# Tuning a minibinder against a DUF3892 domain-containing protein

The target is a DUF3892 domain-containing protein.

Target sequence: MMSYQITHIRLSSPATSSEHITHVRLSTGQEQTVADVVKSIDSKCEYFYTTYFESRVTVESVHPVGRPAYIRTKGNSLTRDNLLSLPRF

Starting binder: SEDEEIDRRLEEIERELIEFFKRLAEHLSEEEKEVAGNILAELLIYLYTIMFIREQERKRREAAAQQ

Predicted starting complex, target first:
């Protein structure tokens, strides 16, 4: 099983929604677009991040009707998402 | 410059917030840690938003100055 750790995110605007994440950086230094991450998750790759107090938080892909796919913290239905607390690049 | 000093100060605040909450968490229950983690996340999100706005303003000023 392929498992990737996200350490940094890039947003398209000062928006506070995970829908605006455009890129991630992995612990390996590799940078991926959100579209690439969604494809990898859909292909059964695991993506996760850690907060300063939690060990591991799973990331999921979301496929809204009529809008581009995006990523978020698994199980989060709220606009506020701790994924957004990751350092930016 | 003043902009560079402010940016340095913001990075300092980022580090100080993380360290403060890590030290606080050593004394918290698991339920209390969850709340503290959400507070820290909120603070960091706002801090990163400020940094983003400042970077966008800098880019606009630099582009205008080269026109």
């Amino acid at each position: 099983m392929m498992s990737y750790q996200i350490t940094h995110i890039r947003l398209s605007s000062p928006a506070t929604s995970s829908e605006h994440i455009t890129h991630v950086r992995l612990s390996t230094g590799q940078e991926q677009t959100v579209a690439d991450v969604v494809k990898s998750i859909d292909s059964k790759c695991e993506y996760f991040y850690t907060t300063y107090f939690e060990s591991r938080v799973t990331v999921e892909s979301v496929h809204p009707v009529g809008r581009p796919a995006y990523i978020r913290t698994k199980g989060n239905s709220l606009t506020r998402d701790n994924l957004l607390s990751l350092p930016r690049f | 410059s003043e902009d560079e000093e402010i940016d340095r100060r913001l990075e300092e605040i980022e580090r100080e917030l993380i360290e403060f909450f890590k030290r606080l968490a050593e004394h918290l229950s698991e339920e209390e840690k969850e709340v503290a983690g959400n507070i820290l996340a909120e603070l960091l999100i706002y801090l990163y938003t400020i940094m983003f706005i400042r970077e966008q303003e800098r880019k606009r000023r630099e582009a205008a100055a080269q026109q």

All structures and binding outcomes here are computed predictions, untested by experiment.

## L44R

Q: Leu44, in the binder's second helix, only grazes the target's Tyr52 and Ser85. Does L44R damage the interface?

A: Yes, predicted binding suffers badly, so the starting design remains the running best. No reliable binding arrangement emerges, perhaps because a long, charged side chain is hard to accommodate here.

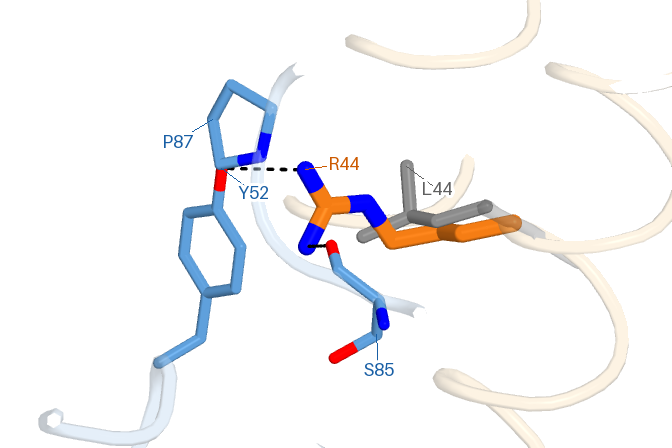
L44R near target Tyr52, Ser85 and Pro87, with the old side chain gray, the new one orange and target residues blue. Only one of the repeated predictions is pictured each time, with dashes for its possible hydrogen bonds; the text counts only contacts that most of the models share.

## I18T

Q: Ile18, in the binder's first helix, rests against target Tyr52. What does I18T do to affinity?

A: It lowers predicted affinity. Threonine still meets Tyr52, and binder Tyr48 gains target Leu86, but the smaller, more polar side chain probably covers the aromatic ring less well.

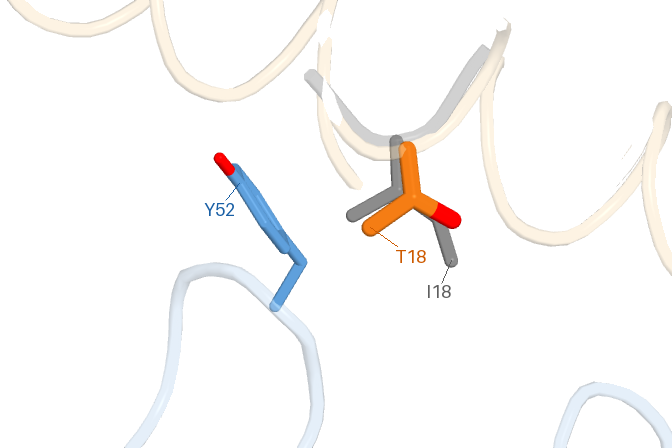
I18T beside target Tyr52.

## A41L

Q: Binder Ala41, in the second helix, lightly brushes target Arg80, Asn82 and Ser85. How does A41L alter recognition?

A: Predicted recognition worsens sharply. The binder finds no convincing placement, suggesting that alanine occupies a space too tight for leucine.

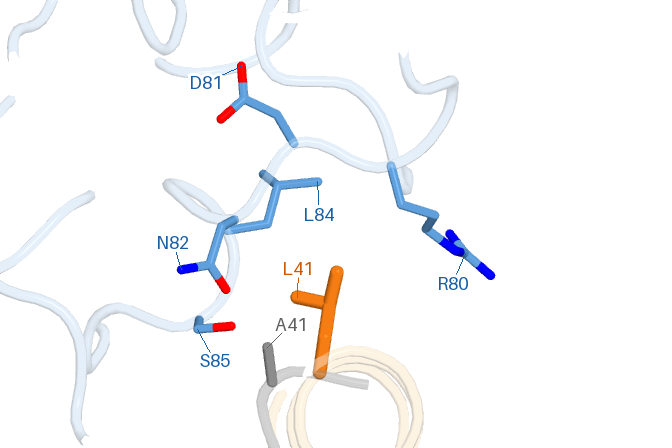
A41L among target Arg80, Asn82 and Ser85.

## Y48E

Q: Binder Tyr48, in the second helix, lies against target Pro87 and Arg88. What happens to binding with Y48E?

A: Predicted binding decreases. Glutamate keeps Arg88, without a salt bridge, and loses Pro87. Binder Ala41 and Leu44 settle against target Asn82 and Ser85 respectively, but apparently cannot make up for the missing ring.

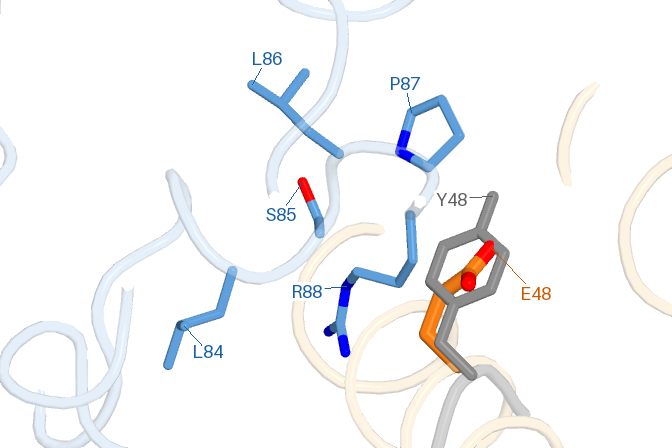
Y48E near target Pro87 and Arg88.

## L40K

Q: Binder Leu40, in the second helix, nestles against target Tyr52 and Phe53. Is L40K positive, negative or null for affinity?

A: Strongly negative, the prediction says. No dependable complex is found, plausibly because a charged side chain is a poor substitute for leucine against this aromatic patch.

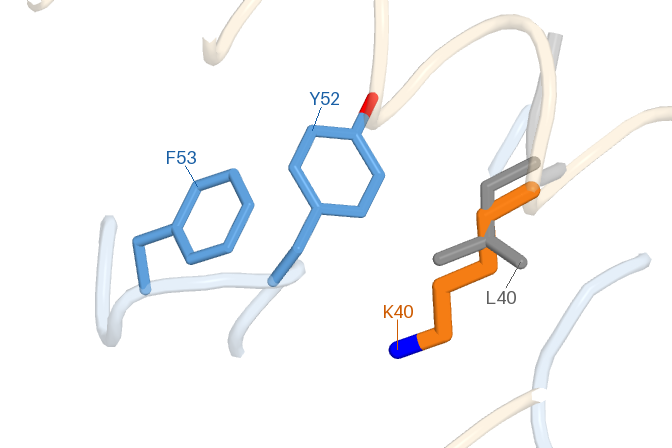
L40K beside target Tyr52 and Phe53.

## Y48L

Q: Y48L replaces the binder ring touching target Pro87 and Arg88 with a smaller hydrophobic group. Does binding survive intact?

A: No, it is predicted to weaken. Leucine touches Ser85 and Arg88 but misses Pro87, although binder Ala41, Ile45 and Phe52 gain target Asn82, Arg80 and Leu11 respectively. Both swaps at this position lose the proline, suggesting that tyrosine's broad ring matters.

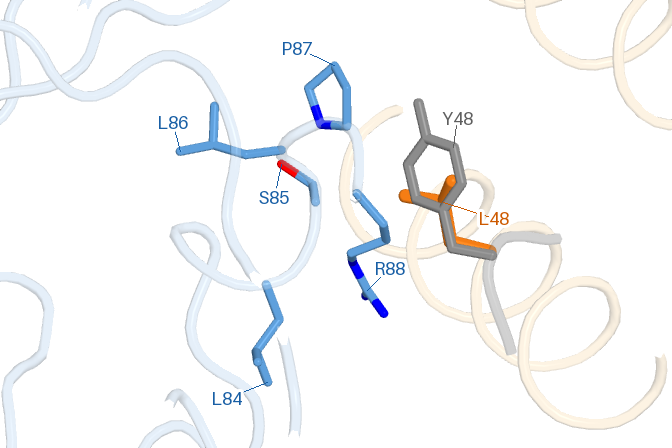
Y48L near target Ser85, Pro87 and Arg88.

## F52D

Q: Binder Phe52, in the second helix, leans on target Ser12, Ser13 and Pro14. Does F52D harm the interface?

A: No, it is predicted to benefit binding, and this variant becomes the running best. Aspartate keeps Pro14 and forms a salt bridge with target Arg88, a likely source of the gain. Binder Tyr48 also adds target Ser85 and Leu86, while binder Gln56 reaches Pro14.

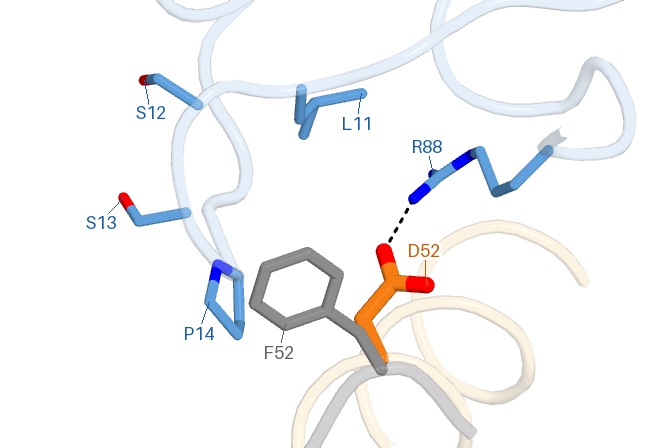
F52D with target Ser12, Ser13, Pro14 and Arg88.

## I45E

Q: Binder Ile45, in the second helix, sits against Leu84 and Ser85 in a target helix. What does I45E do to affinity?

A: It greatly lowers predicted affinity relative to the F52D design. Glutamate touches target Thr16 and Leu84 but loses Ser85. Farther away, binder Phe21 and Leu40 lose target Phe53, and binder Lys22 loses target Tyr52. A charge beside hydrophobic Leu84 may unsettle the wider fit.

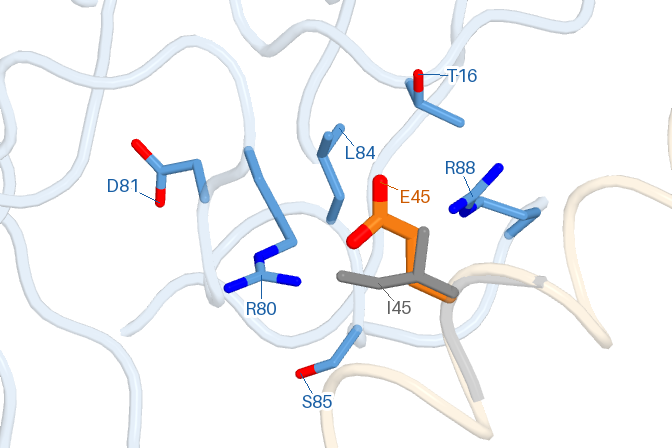
I45E near target Thr16, Leu84 and Ser85.

## L44N

Q: Binder Leu44 makes only glancing contact with target Tyr52 and Ser85. How does L44N change recognition?

A: Modelled recognition becomes far worse. Asparagine hydrogen-bonds to Tyr52, while binder Leu40 loses target Phe53. Together with L44R, this suggests that the position needs a nonpolar side chain, however modest its contacts look.

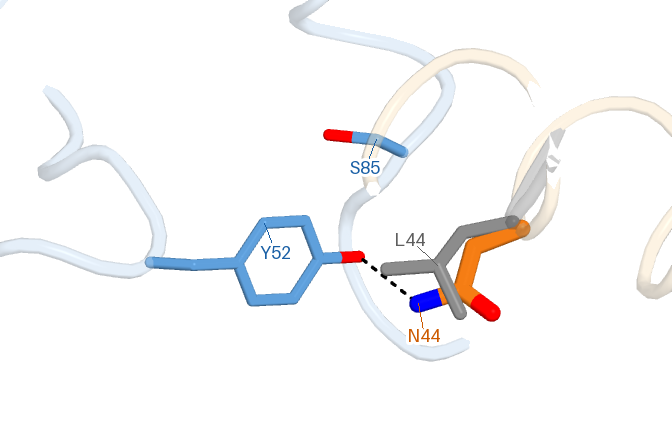
L44N beside target Tyr52 and Ser85.

## E57R

Q: Binder Glu57, in the second helix, has no lasting contact with the target. What happens when E57R reverses its charge?

A: Predicted binding stays about the same, and the swap is not kept. Arginine makes no persistent contact either, which probably explains the indifference.

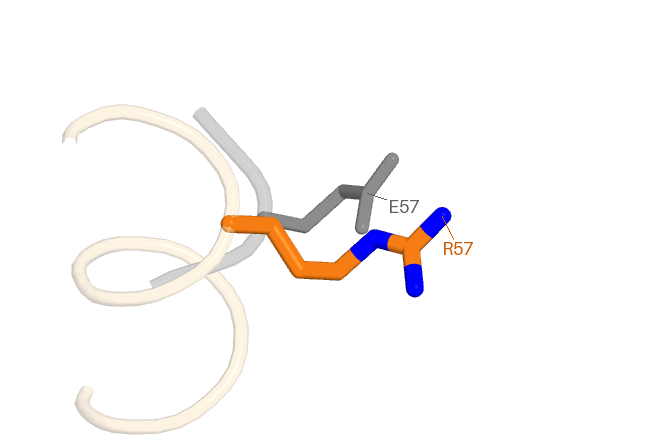
E57R, with no target residue close enough to be drawn.

## I53F

Q: In the running best, Ile53 on the second helix touches target Pro14. How does I53F rate for affinity: positive, negative or null?

A: Essentially null in the prediction, so isoleucine stays. Phenylalanine meets the same proline, and its extra bulk finds no new partner.

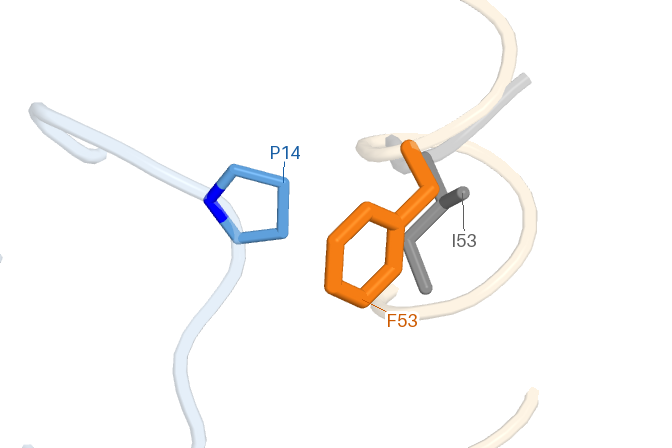
I53F beside target Pro14.

## I45M

Q: Binder Ile45 contacts target Leu84 and Ser85. Does binding come through I45M intact?

A: No, predicted binding weakens. Methionine reaches target Thr16, Arg80 and Leu84 but loses Ser85. Binder Tyr46 gains Thr16, while binder Leu40 loses target Phe53. Since even a hydrophobic replacement falls short, isoleucine's compact, branched shape probably matters.

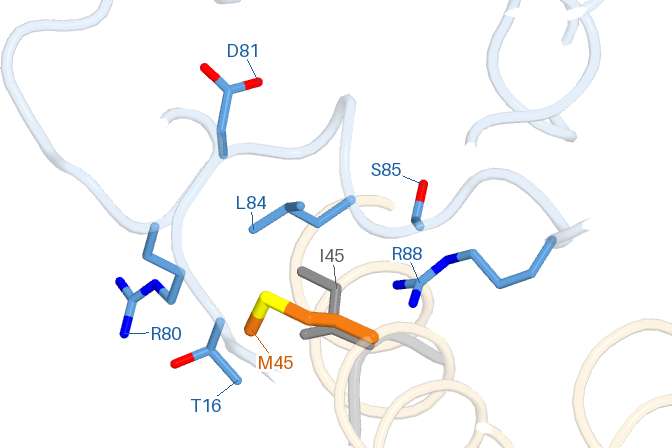
I45M among target Thr16, Arg80, Leu84 and Ser85.

## I53L

Q: I53L moves the branch point of the binder side chain resting on target Pro14. Does it damage the interface?

A: No, binding is expected to hold about level, and the running best is unchanged. Leucine also touches Pro14, which seems to accept several hydrophobic shapes.

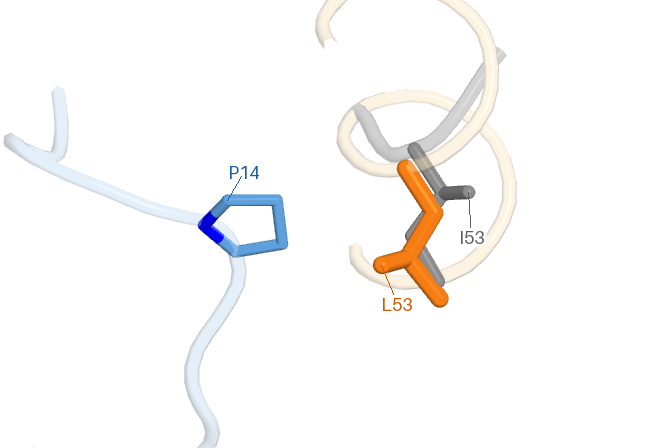
I53L beside target Pro14.

## T49W

Q: Binder Thr49, in the second helix, skims the target loop at Pro14, Ala15 and Thr16. What does T49W do to affinity?

A: It leaves predicted affinity roughly unchanged and is not carried forward. Tryptophan presses more fully against that loop, and binder Leu44 and Ile45 gain target Ser85 and Arg80 respectively. However, binder Phe21 and Leu40 lose target Phe53, so gains and losses may cancel.

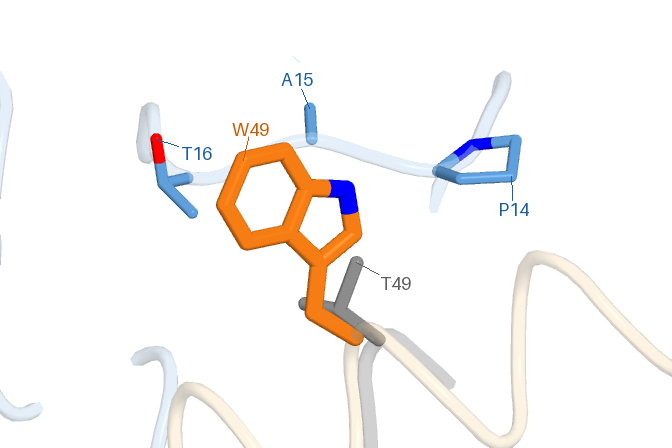
T49W with target Pro14, Ala15 and Thr16.

## A25G

Q: Binder Ala25, in the first helix, lies against target Phe53. How does A25G affect recognition?

A: Predicted recognition improves, and A25G joins F52D in the running best. Glycine hardly meets Phe53, which gains binder Lys33 as a partner and loses binder Leu40. Binder Leu44 also settles against target Ser85. Removing the methyl group may let the surfaces fit differently, though the contacts offer no clear explanation.

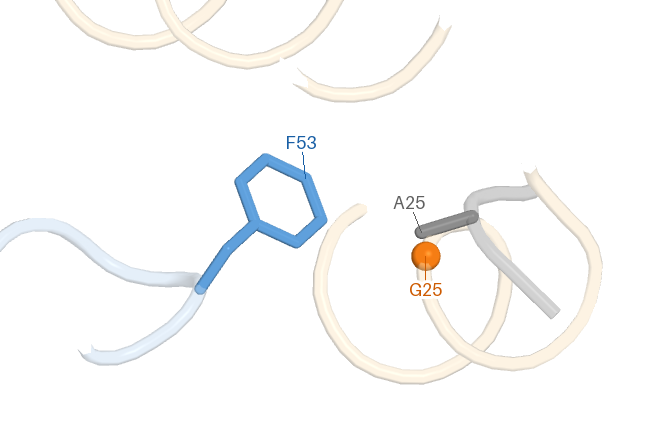
A25G beside target Phe53.

## E26R

Q: Binder Glu26, in the first helix, has no regular partner on the target. What happens to binding with E26R?

A: Predicted binding increases, and the swap is kept. Arginine has no regular partner either, so direct contacts do not explain the gain.

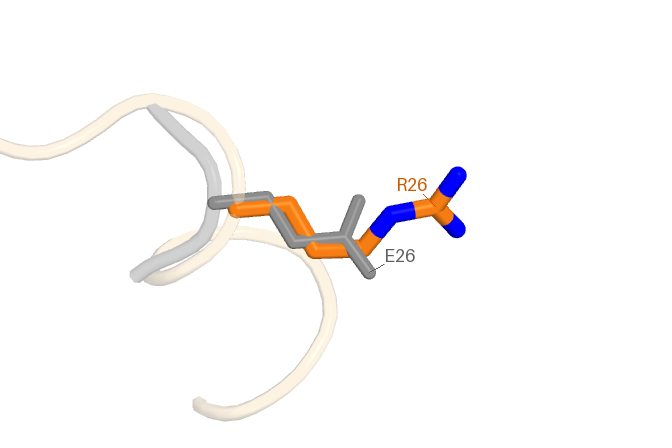
E26R, with no target residue near enough to be shown.

## The final design

The best design overall is A25G+E26R+F52D. It is predicted to bind far better than the starting design, with a confidently modelled interface.

Final sequence: SEDEEIDRRLEEIERELIEFFKRLGRHLSEEEKEVAGNILAELLIYLYTIMDIREQERKRREAAAQQ

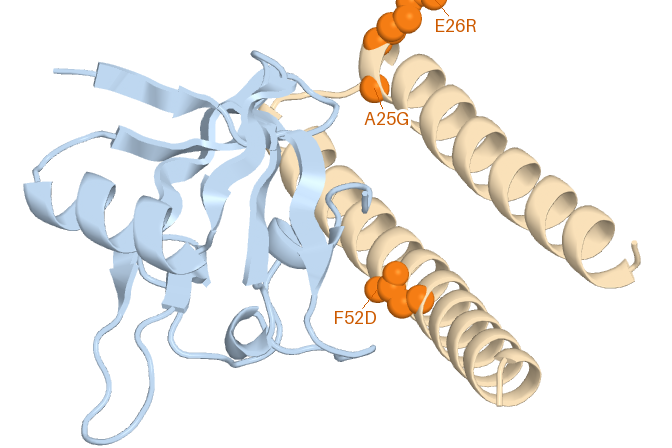
The final complex, with the target pale blue, the binder pale orange and the changed side chains as orange spheres.

## What this target wants from a binder

The predictions favor a closely fitted, largely nonpolar face on the binder's second helix. That means small Ala41 against target Asn82, hydrophobic Leu44 by target Tyr52 and Ser85, branched Ile45 against target Arg80, Leu84 and Ser85, and aromatic Tyr48 along target Ser85 to Arg88.

Target Tyr52 appears to prefer hydrophobic partners at binder positions 18 and 40, with binder Lys22 alongside. Near target Phe53, which meets binder Lys33 and Ala36 in the final model, glycine is favored over alanine at binder position 25.

Polar pairs complete the modelled interface: binder Asp52 and Glu42 form salt bridges with target Arg88 and Arg80 respectively, and binder Asn38 hydrogen-bonds to target Asn82. Of these binder positions, only 52 is tested by a swap. Binder Arg26 is favored for unclear reasons, while positions 49, 53 and 57 tolerate the swaps tried.

The predictions argue against charged or polar replacements at binder positions 18, 40, 44 and 45, extra bulk at 41, methionine at 45, and losing the ring at 48.